# Fitting a minibinder to an aminoglycoside adenylyltransferase

The binder covers a patch of helices, a short strand and neighboring loops on an aminoglycoside adenylyltransferase family protein from Escherichia coli. This surface mixes leucines and aromatic rings with charged side chains, and the 63-residue minibinder meets it with a sheet, loops and a helix.

Target sequence: MGSCAAPSAKGDDKFITTDYLQQCLLDHDLAILLTKARQHSLALLGPSAATFFEPVPKEHFSKALFDTIAQWNAESDWKGDERNVVLALARIWYSASTGLIAPKDVAAAWVSERLPAEHRPLICKARAAYLGSEDDDLAMRVEETAAFVRYAKATIERILR

Starting binder: MTTIDEATLPGGRARFDVIAEEGDIVEILIRRIGSPVVFRIRFRRARRSPIRTLRDLIRSMIL

Backbone model:
Amino acid sequence: MGSCAAPSAKGDDKFITTDYLQQCLLDHDLAILLTKARQHSLALLGPSAATFFEPVPKEHFSKALFDTIAQWNAESDWKGDERNVVLALARIWYSASTGLIAPKDVAAAWVSERLPAEHRPLICKARAAYLGSEDDDLAMRVEETAAFVRYAKATIERILR
Amino acid sequence: MTTIDEATLPGGRARFDVIAEEGDIVEILIRRIGSPVVFRIRFRRARRSPIRTLRDLIRSMIL
Repeated sequence: MGSCAAPSAKGDDKFITTDYLQQCLLDHDLAILLTKARQHSLALLGPSAATFFEPVPKEHFSKALFDTIAQWNAESDWKGDERNVVLALARIWYSASTGLIAPKDVAAAWVSERLPAEHRPLICKARAAYLGSEDDDLAMRVEETAAFVRYAKATIERILR
Repeated sequence: MTTIDEATLPGGRARFDVIAEEGDIVEILIRRIGSPVVFRIRFRRARRSPIRTLRDLIRSMIL
């Protein structure tokens, strides 16, 4: 009745705008937030997050990981940020494999044991620089970094299929 | 403390607040709207970009 001509009074545009944007964002971007909360939050009031929130659908978590690595396709995507990108890929590989979220140093160690020997030095150097035990020289390792990014992306994509 | 956003989560709406930004360390509260449920998440961000939206927060967590 009032027909669709006056929806703002009854099924208003505010609800459509809010819920639609939340729905588009929430299906897979929120998967990261909810997974982090369930695994690593502290309940200050009420039950634990793992009890309170329902488990995150695996396909939503996988989609979020896949979309994240899709941003790194050429050197310009990581130039100046090499250590952070290498360590992010290690975290994402760990998460794709286990469903869990780990700190950068833990993920890097886990990945280093699973890499071909040719890629192991780069991840170990990134980890050591993150921990403060070595200087960060990854910007000087242009070809090594590109090869690692390519290998890690292919590996993660294979796991997420 | 800076309120970032409200969002509809499974089970209801929640509010997200940044309660600390000390160097690389970020602390967030998640508060369920309408019930006594509060969670804290603490993490280290890769970059010190401002966290002004829920999208900013999620990006900071994954990297």

All structures and binding effects here are computed predictions, plausible but unmeasured. Each mutant is compared with the parent sequence, the best design up to that point. Changes are always in the binder.

## The loops, the paired strand and the helix end

Q: Binder P10 rests on target L34, and binder R44 on target Y130. What does P10M/R44Q do?

A: It is predicted to impair binding. M10 extends to target F53 and E54, and Q44 hydrogen-bonds to Y130, but binder I62 loses its backbone hydrogen bond to target R91. Giving up proline's rigidity may cost more than the extra reach returns.

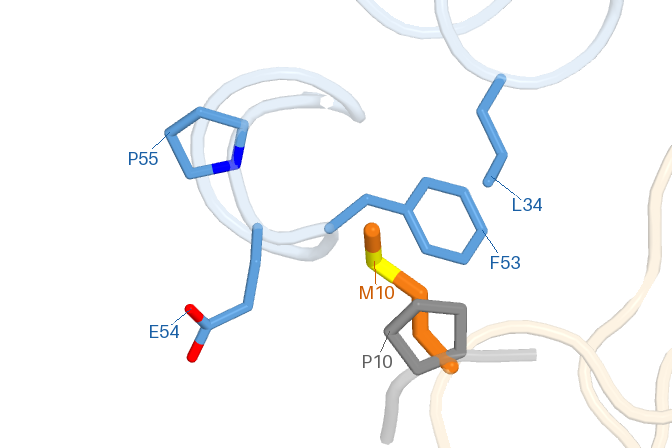
P10M beside target L34, F53 and E54, with the old side chain gray, the new one orange and target residues blue. Here and below, any dashes link polar atoms that lie close in one sampled model; some don't hold up in repeat predictions, and the text doesn't count them.

Q: Binder V38 pairs its backbone with target L44 and L45, while binder I62 contacts target I32, T68 and R91. How does V38A/I62D fare?

A: It is predicted to destabilize the complex severely. No reliable bound arrangement emerges, so the new contacts are unknown. Alanine can still pair its backbone, which makes a charge in I62's largely nonpolar site the likelier culprit.

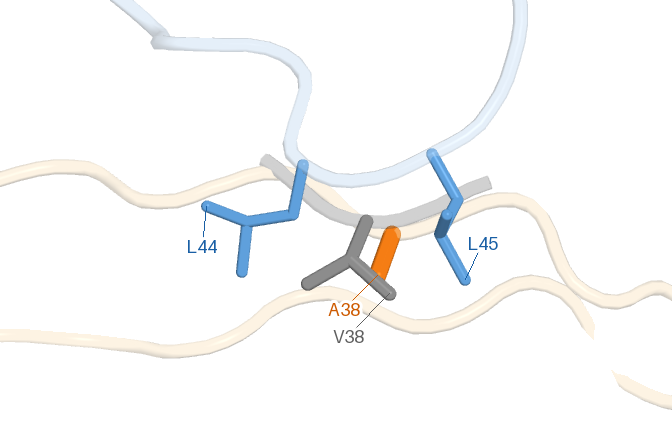
V38A beside target L44 and L45.

Q: Binder F43 grazes target K36, and binder A46 lies against target N84. What follows from F43Y/A46Q?

A: The predicted effect is negative. Y43 stays peripheral, Q46 hydrogen-bonds to N84 and reaches target K104, and binder I62 leaves target T68. The new polar contacts may not repay the water they displace.

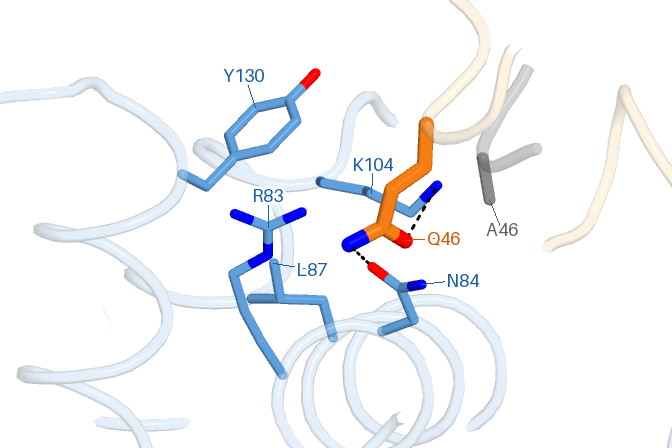
A46Q among target R83, N84, L87, K104 and Y130.

Q: What about V37S/I62L, where binder V37 touches target F52 and binder I62 meets target I32, T68 and R91?

A: This mutant is expected to reduce affinity sharply. Both new residues keep the old partners, although binder P36 loses target L45. The contacts do not explain so large a drop.

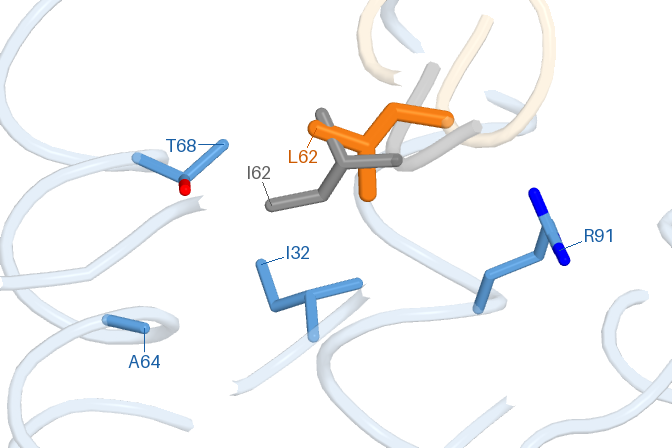
I62L among target I32, A64, T68 and R91.

## The strand pairing and the helix face

Q: Binder T8 only brushes target L30, and binder V38 runs alongside target L44 and L45. What is the effect of T8D/V38W?

A: It is predicted to improve binding and becomes the parent sequence. W38 keeps the backbone pairing and leans on L45, while D8 just reaches target Q23. In the binder's helix, R55 gains a salt bridge to target D29 and L54 meets target L25. Better seating of the helix may matter, but neither change can be credited alone.

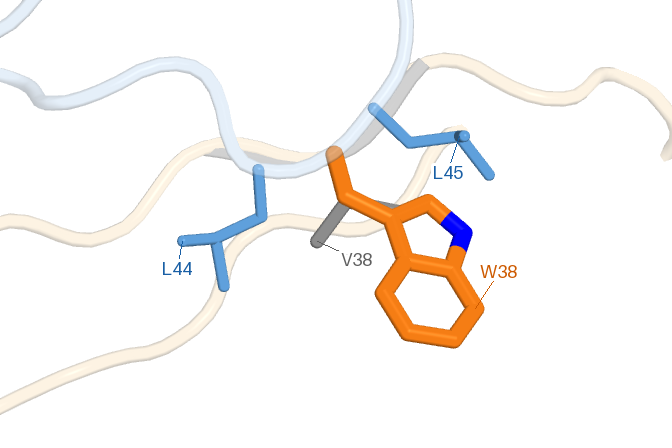
V38W next to target L44 and L45.

Q: Binder W38 lies on target L45, and binder F39 sits among target A43, S48, A49, F52 and F53. How does W38F/F39W compare?

A: It is about level by the score, so the parent stays. F38 preserves the pairing, and W39 keeps the same neighbors while hydrogen-bonding to the backbone of target P47. The pocket apparently accepts a larger aromatic ring.

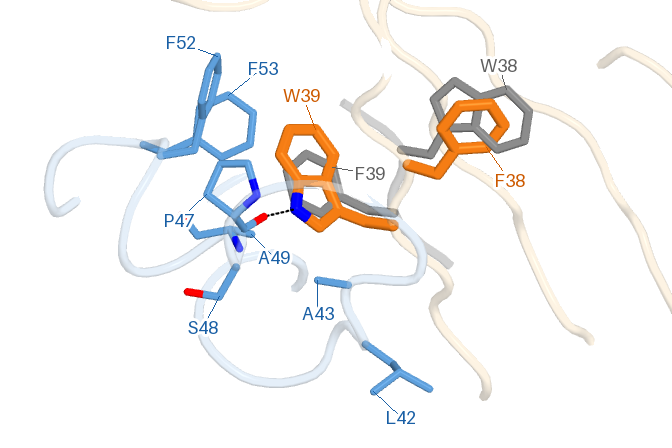
F39W and W38F near target A43, P47, A49, F52 and F53.

Q: Binder I58 touches target D29, I32 and L33, and binder M61 touches target L33, K36 and R91. What happens with I58V/M61G?

A: The predicted effect is strongly negative. The binder moves, V58 no longer reaches L33, and G61 retains only the backbone hydrogen bond to R91. The smaller residues probably leave the target helix poorly covered, and glycine may also loosen the binder's own helix.

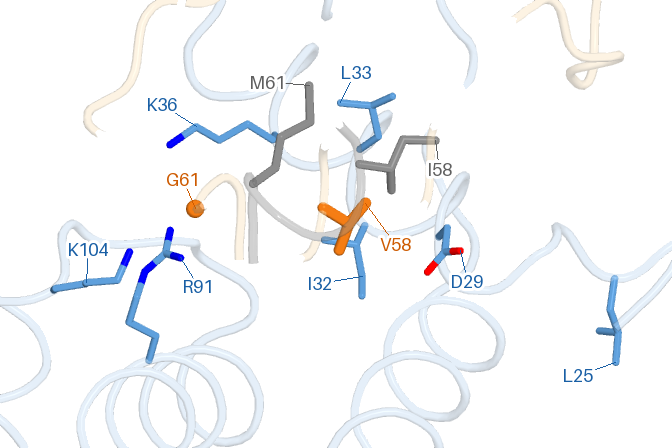
I58V and M61G near target D29, I32, L33, K36 and R91.

Q: Binder F39 occupies the pocket by target F52 and F53, and binder I62 now contacts target I32, L65, I101 and R91. Where does F39M/I62V land?

A: It is far inferior by the score, and the complex cannot be modelled with confidence. Losing a flat ring and shortening a nonpolar side chain could loosen both sites, though no dependable contacts are available to check this.

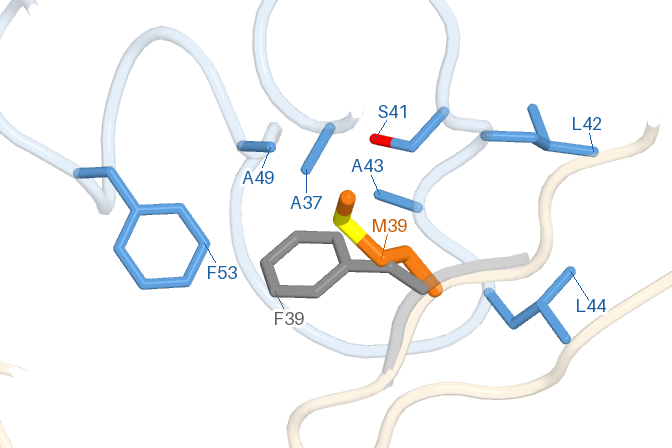
F39M laid onto the parent's pose, near target A37, S41, A43, A49 and F53.

## The sheet face and the chain's tip

Q: Binder F16 rests on target L33, which binder I30 only skims. What does F16R/I30V bring?

A: It is predicted to impair binding greatly. R16 finds no lasting partner, and the binder slides toward target F15, T18 and D19, losing the backbone pairing between its W38 and target L45. A charged side chain is probably a poor cover for L33.

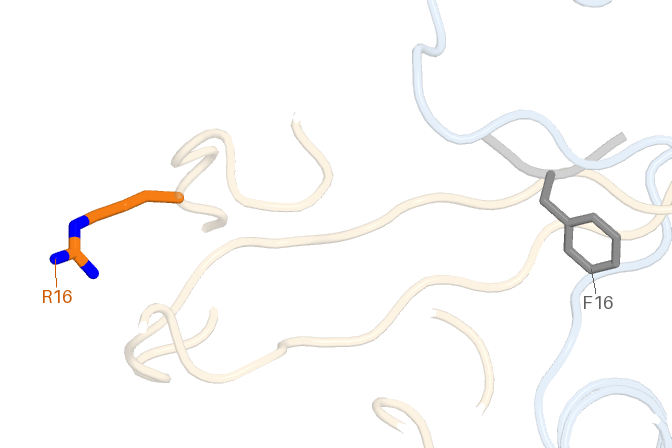
F16R with the old binder laid onto the new pose, where no target residue is close enough to be drawn.

Q: Binder R32 lies against target F52, which also lines the pocket of binder F39. How does R32E/F39H perform?

A: A large reduction in affinity is expected. E32 still touches F52, whereas H39 loses it and hydrogen-bonds to target S41 and the P47 backbone. A smaller, more polar ring seems ill suited to this pocket, although the charge reversal may contribute.

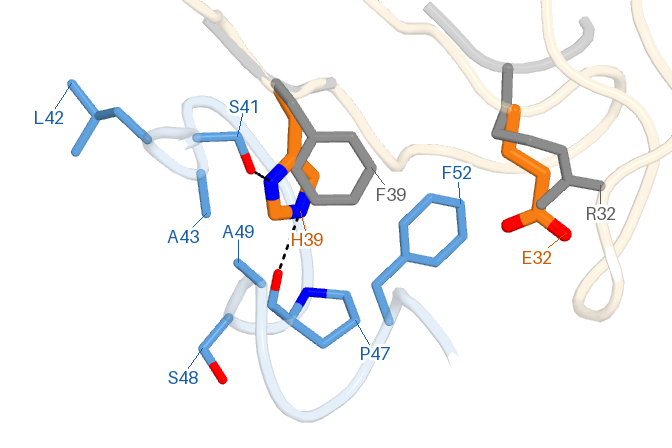
F39H and R32E near target S41, A43, P47, A49 and F52.

Q: Binder R40 pairs with target L42 and touches target L44, while binder L63 contacts target W72 and K104. What comes of R40E/L63I?

A: It is predicted to destabilize the complex. E40 keeps the old contacts and I63 adds target T68 and A88, but binder I62 loses its hydrogen bond to target R91. Isoleucine's branching may disturb the chain's tip, or the new negative charge may be responsible.

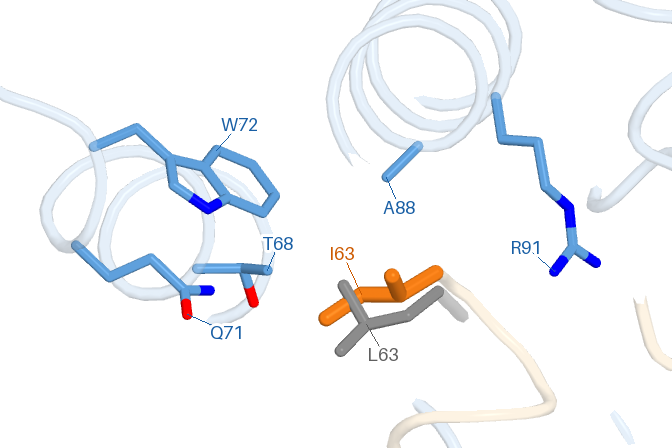
L63I among target T68, Q71, W72, A88 and R91.

Q: With binder P10 on target L34 and binder F39 in the pocket by target F52, what does P10D/F39L do?

A: The mutant is markedly inferior by the score. The binder repositions, and D10 trades L34 for target F53 and E54. L39 keeps target A43, A49 and F53 but misses S48 and F52, suggesting that leucine underfills the pocket.

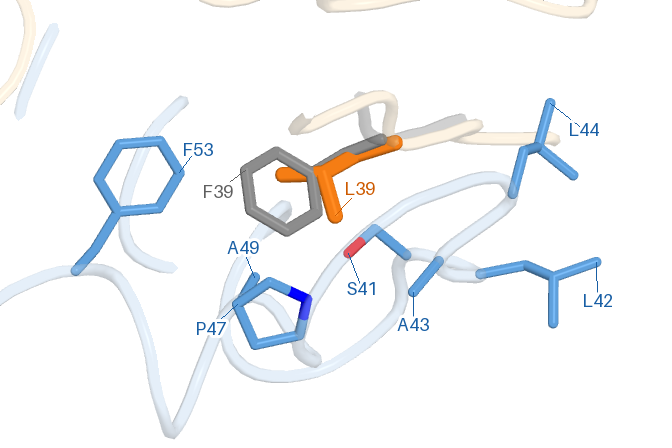
F39L near target S41, A43, P47, A49 and F53.

Q: Binder V37 and F39 both touch target F52. What is the result of V37F/F39M?

A: The predicted effect is heavily negative. F37 spreads onto target L45, G46 and P47, while M39 gains target S41 but loses A43 and S48. A ring at a nearby position apparently cannot make up for the one removed from the pocket.

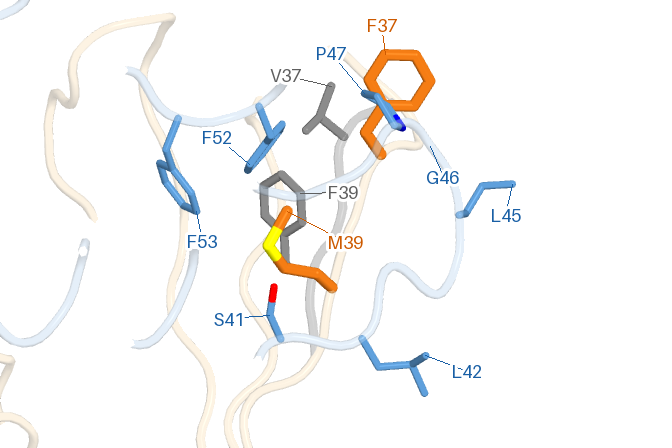
F39M and V37F near target S41, L45, P47, F52 and F53.

## The helix and the rim around target F52

Q: Binder L54 touches target L25, and binder R55 forms a salt bridge with target D29. How does L54Y/R55Q turn out?

A: It is expected to reduce affinity substantially. Y54 turns to target L33, and Q55 hardly reaches D29. Neutral glutamine cannot pair charges with aspartate, a plausible cost, though the bulkier tyrosine may share the blame.

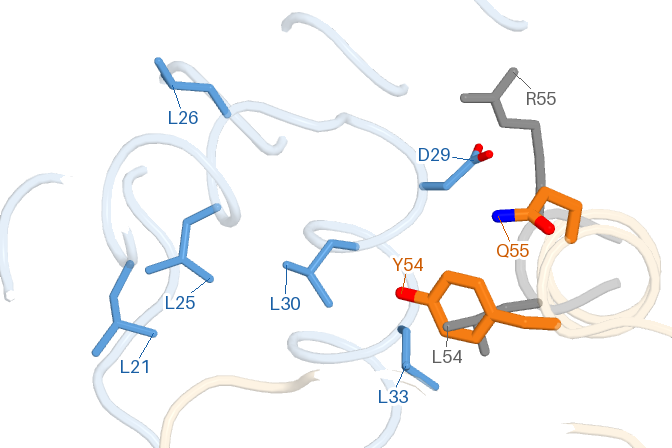
R55Q and L54Y near target L25, D29, L30 and L33.

Q: Binder R32 contacts target F52, while binder S35 has no regular partner. What does R32F/S35R do?

A: This pair is predicted to stabilize the complex, and it is carried forward as the parent sequence. F32 touches both F52 and target F53, R35 lies against F52, and binder R59 gains a salt bridge to target D29. Fuller coverage of the target's rings is a likely reason, though the changes are not tested separately.

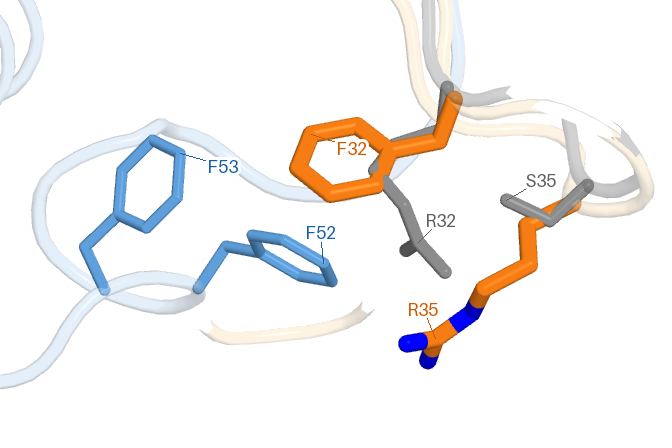
R32F and S35R beside target F52 and F53.

Q: Binder I30 makes glancing contact with target L33, and binder W38 pairs with and touches target L44 and L45. What about I30M/W38A?

A: Predicted binding is essentially unchanged, and the parent is kept. M30 reaches target F53, while A38 holds the backbone hydrogen bonds and still touches L45. Position 38 seems to work mainly through its backbone, unless M30 is masking a loss.

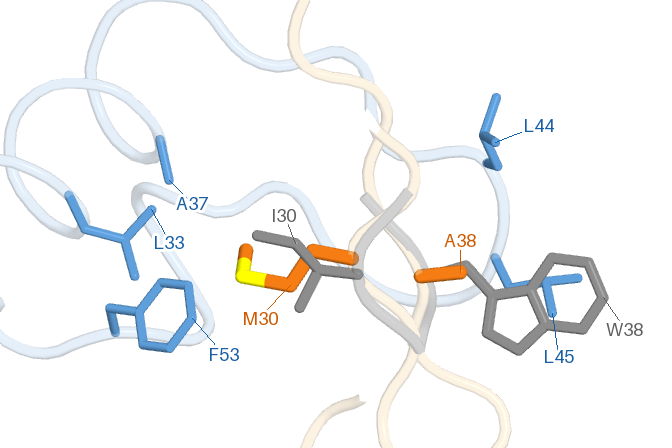
W38A and I30M near target L33, A37, L44, L45 and F53.

Q: Binder V37 touches target F52, and binder R42 sits at the fringe of target K36. What follows from V37A/R42E?

A: The predicted effect is neutral, leaving the parent in place. A37 still meets F52, and E42 remains too marginal to form a salt bridge with K36. Neither position appears to depend much on its original side chain.

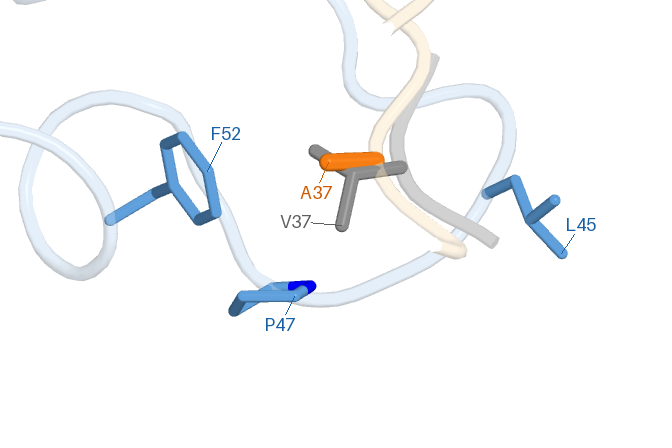
V37A near target L45, P47 and F52.

Q: Binder F39 contacts target A43, S48, A49, F52 and F53, whereas binder R47 has no consistent contact. How does F39L/R47M fare?

A: It is predicted to impair binding severely. L39 again misses S48 and F52, M47 merely grazes target D81, and binder R59 loses its salt bridge. Since position 47 is peripheral, the missing ring is the likelier cause.

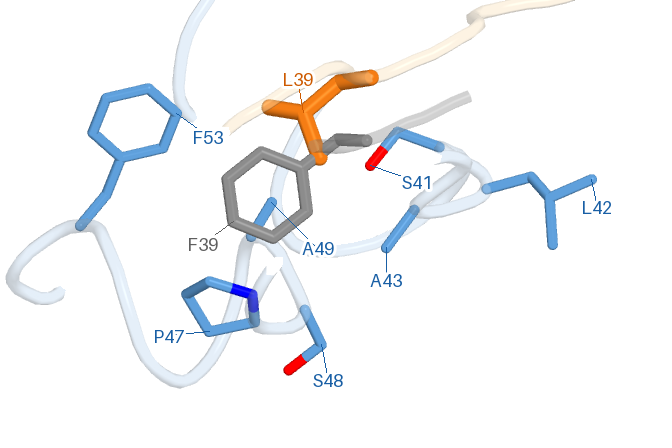
F39L near target S41, A43, S48, A49 and F53.

Q: Binder M61 contacts target L33, K36 and R91, and binder I62 contacts target I32, T68 and I101. What does M61F/I62L give?

A: It is comparable by the score and is not adopted. F61 touches I32 and K36 and keeps the backbone bond to R91, while L62 meets I32 and target L65. Other bulky nonpolar residues seem to fit here, so I62L alone may not explain the earlier drop with V37S/I62L.

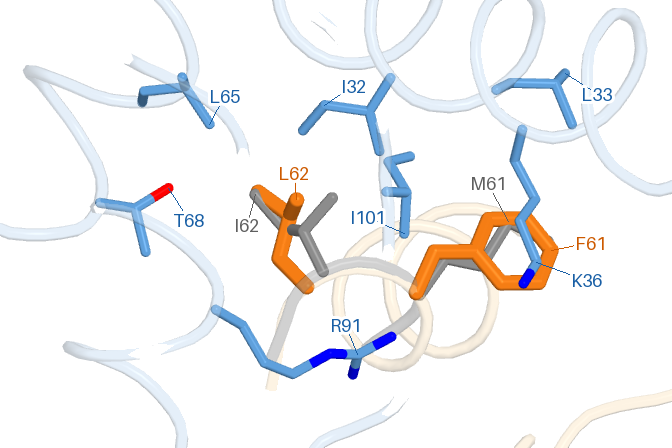
I62L and M61F near target I32, L33, K36, L65 and R91.

## The whole interface

The best design carries T8D/R32F/S35R/V38W. It is superior to the start by the score, and its interface is predicted with confidence.

Final binder: MTTIDEADLPGGRARFDVIAEEGDIVEILIRFIGRPVWFRIRFRRARRSPIRTLRDLIRSMIL

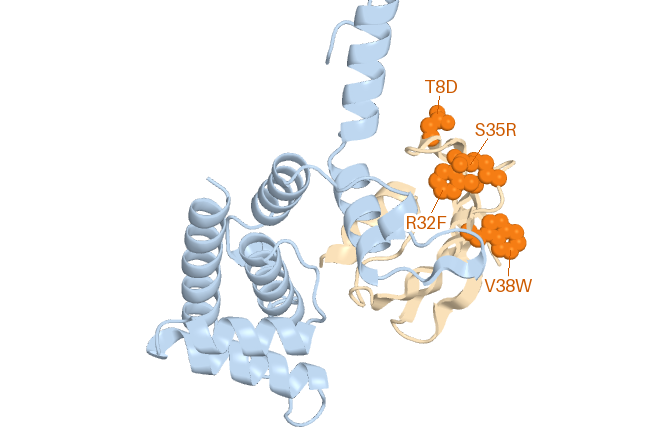
The final complex, with the target pale blue, the binder pale orange and side chains that differ from the start as orange spheres.

The predictions favor a large aromatic residue, phenylalanine or tryptophan, at binder position 39, in the pocket formed by target A43, S48, A49, F52 and F53. Binder F32 and R35 cover the rim of that pocket. Binder positions 38 and 40 pair through their backbones with target L42, L44 and L45, and position 38 tolerates small or large nonpolar side chains.

On the helical side, the predictions favor nonpolar bulk at binder positions 16, 58, 61 and 62, against target I32 and L33. They also favor arginines at binder positions 55 and 59 facing target D29, with binder P10 kept by target L34 and binder L63 by target W72.

The changes to avoid, each seen only in paired mutants, are leucine, methionine or histidine at binder position 39, charge at 16 or 62, smaller residues on the helix face, and loss of the charge at 55. Extra contacts around the edge do not by themselves improve predicted binding.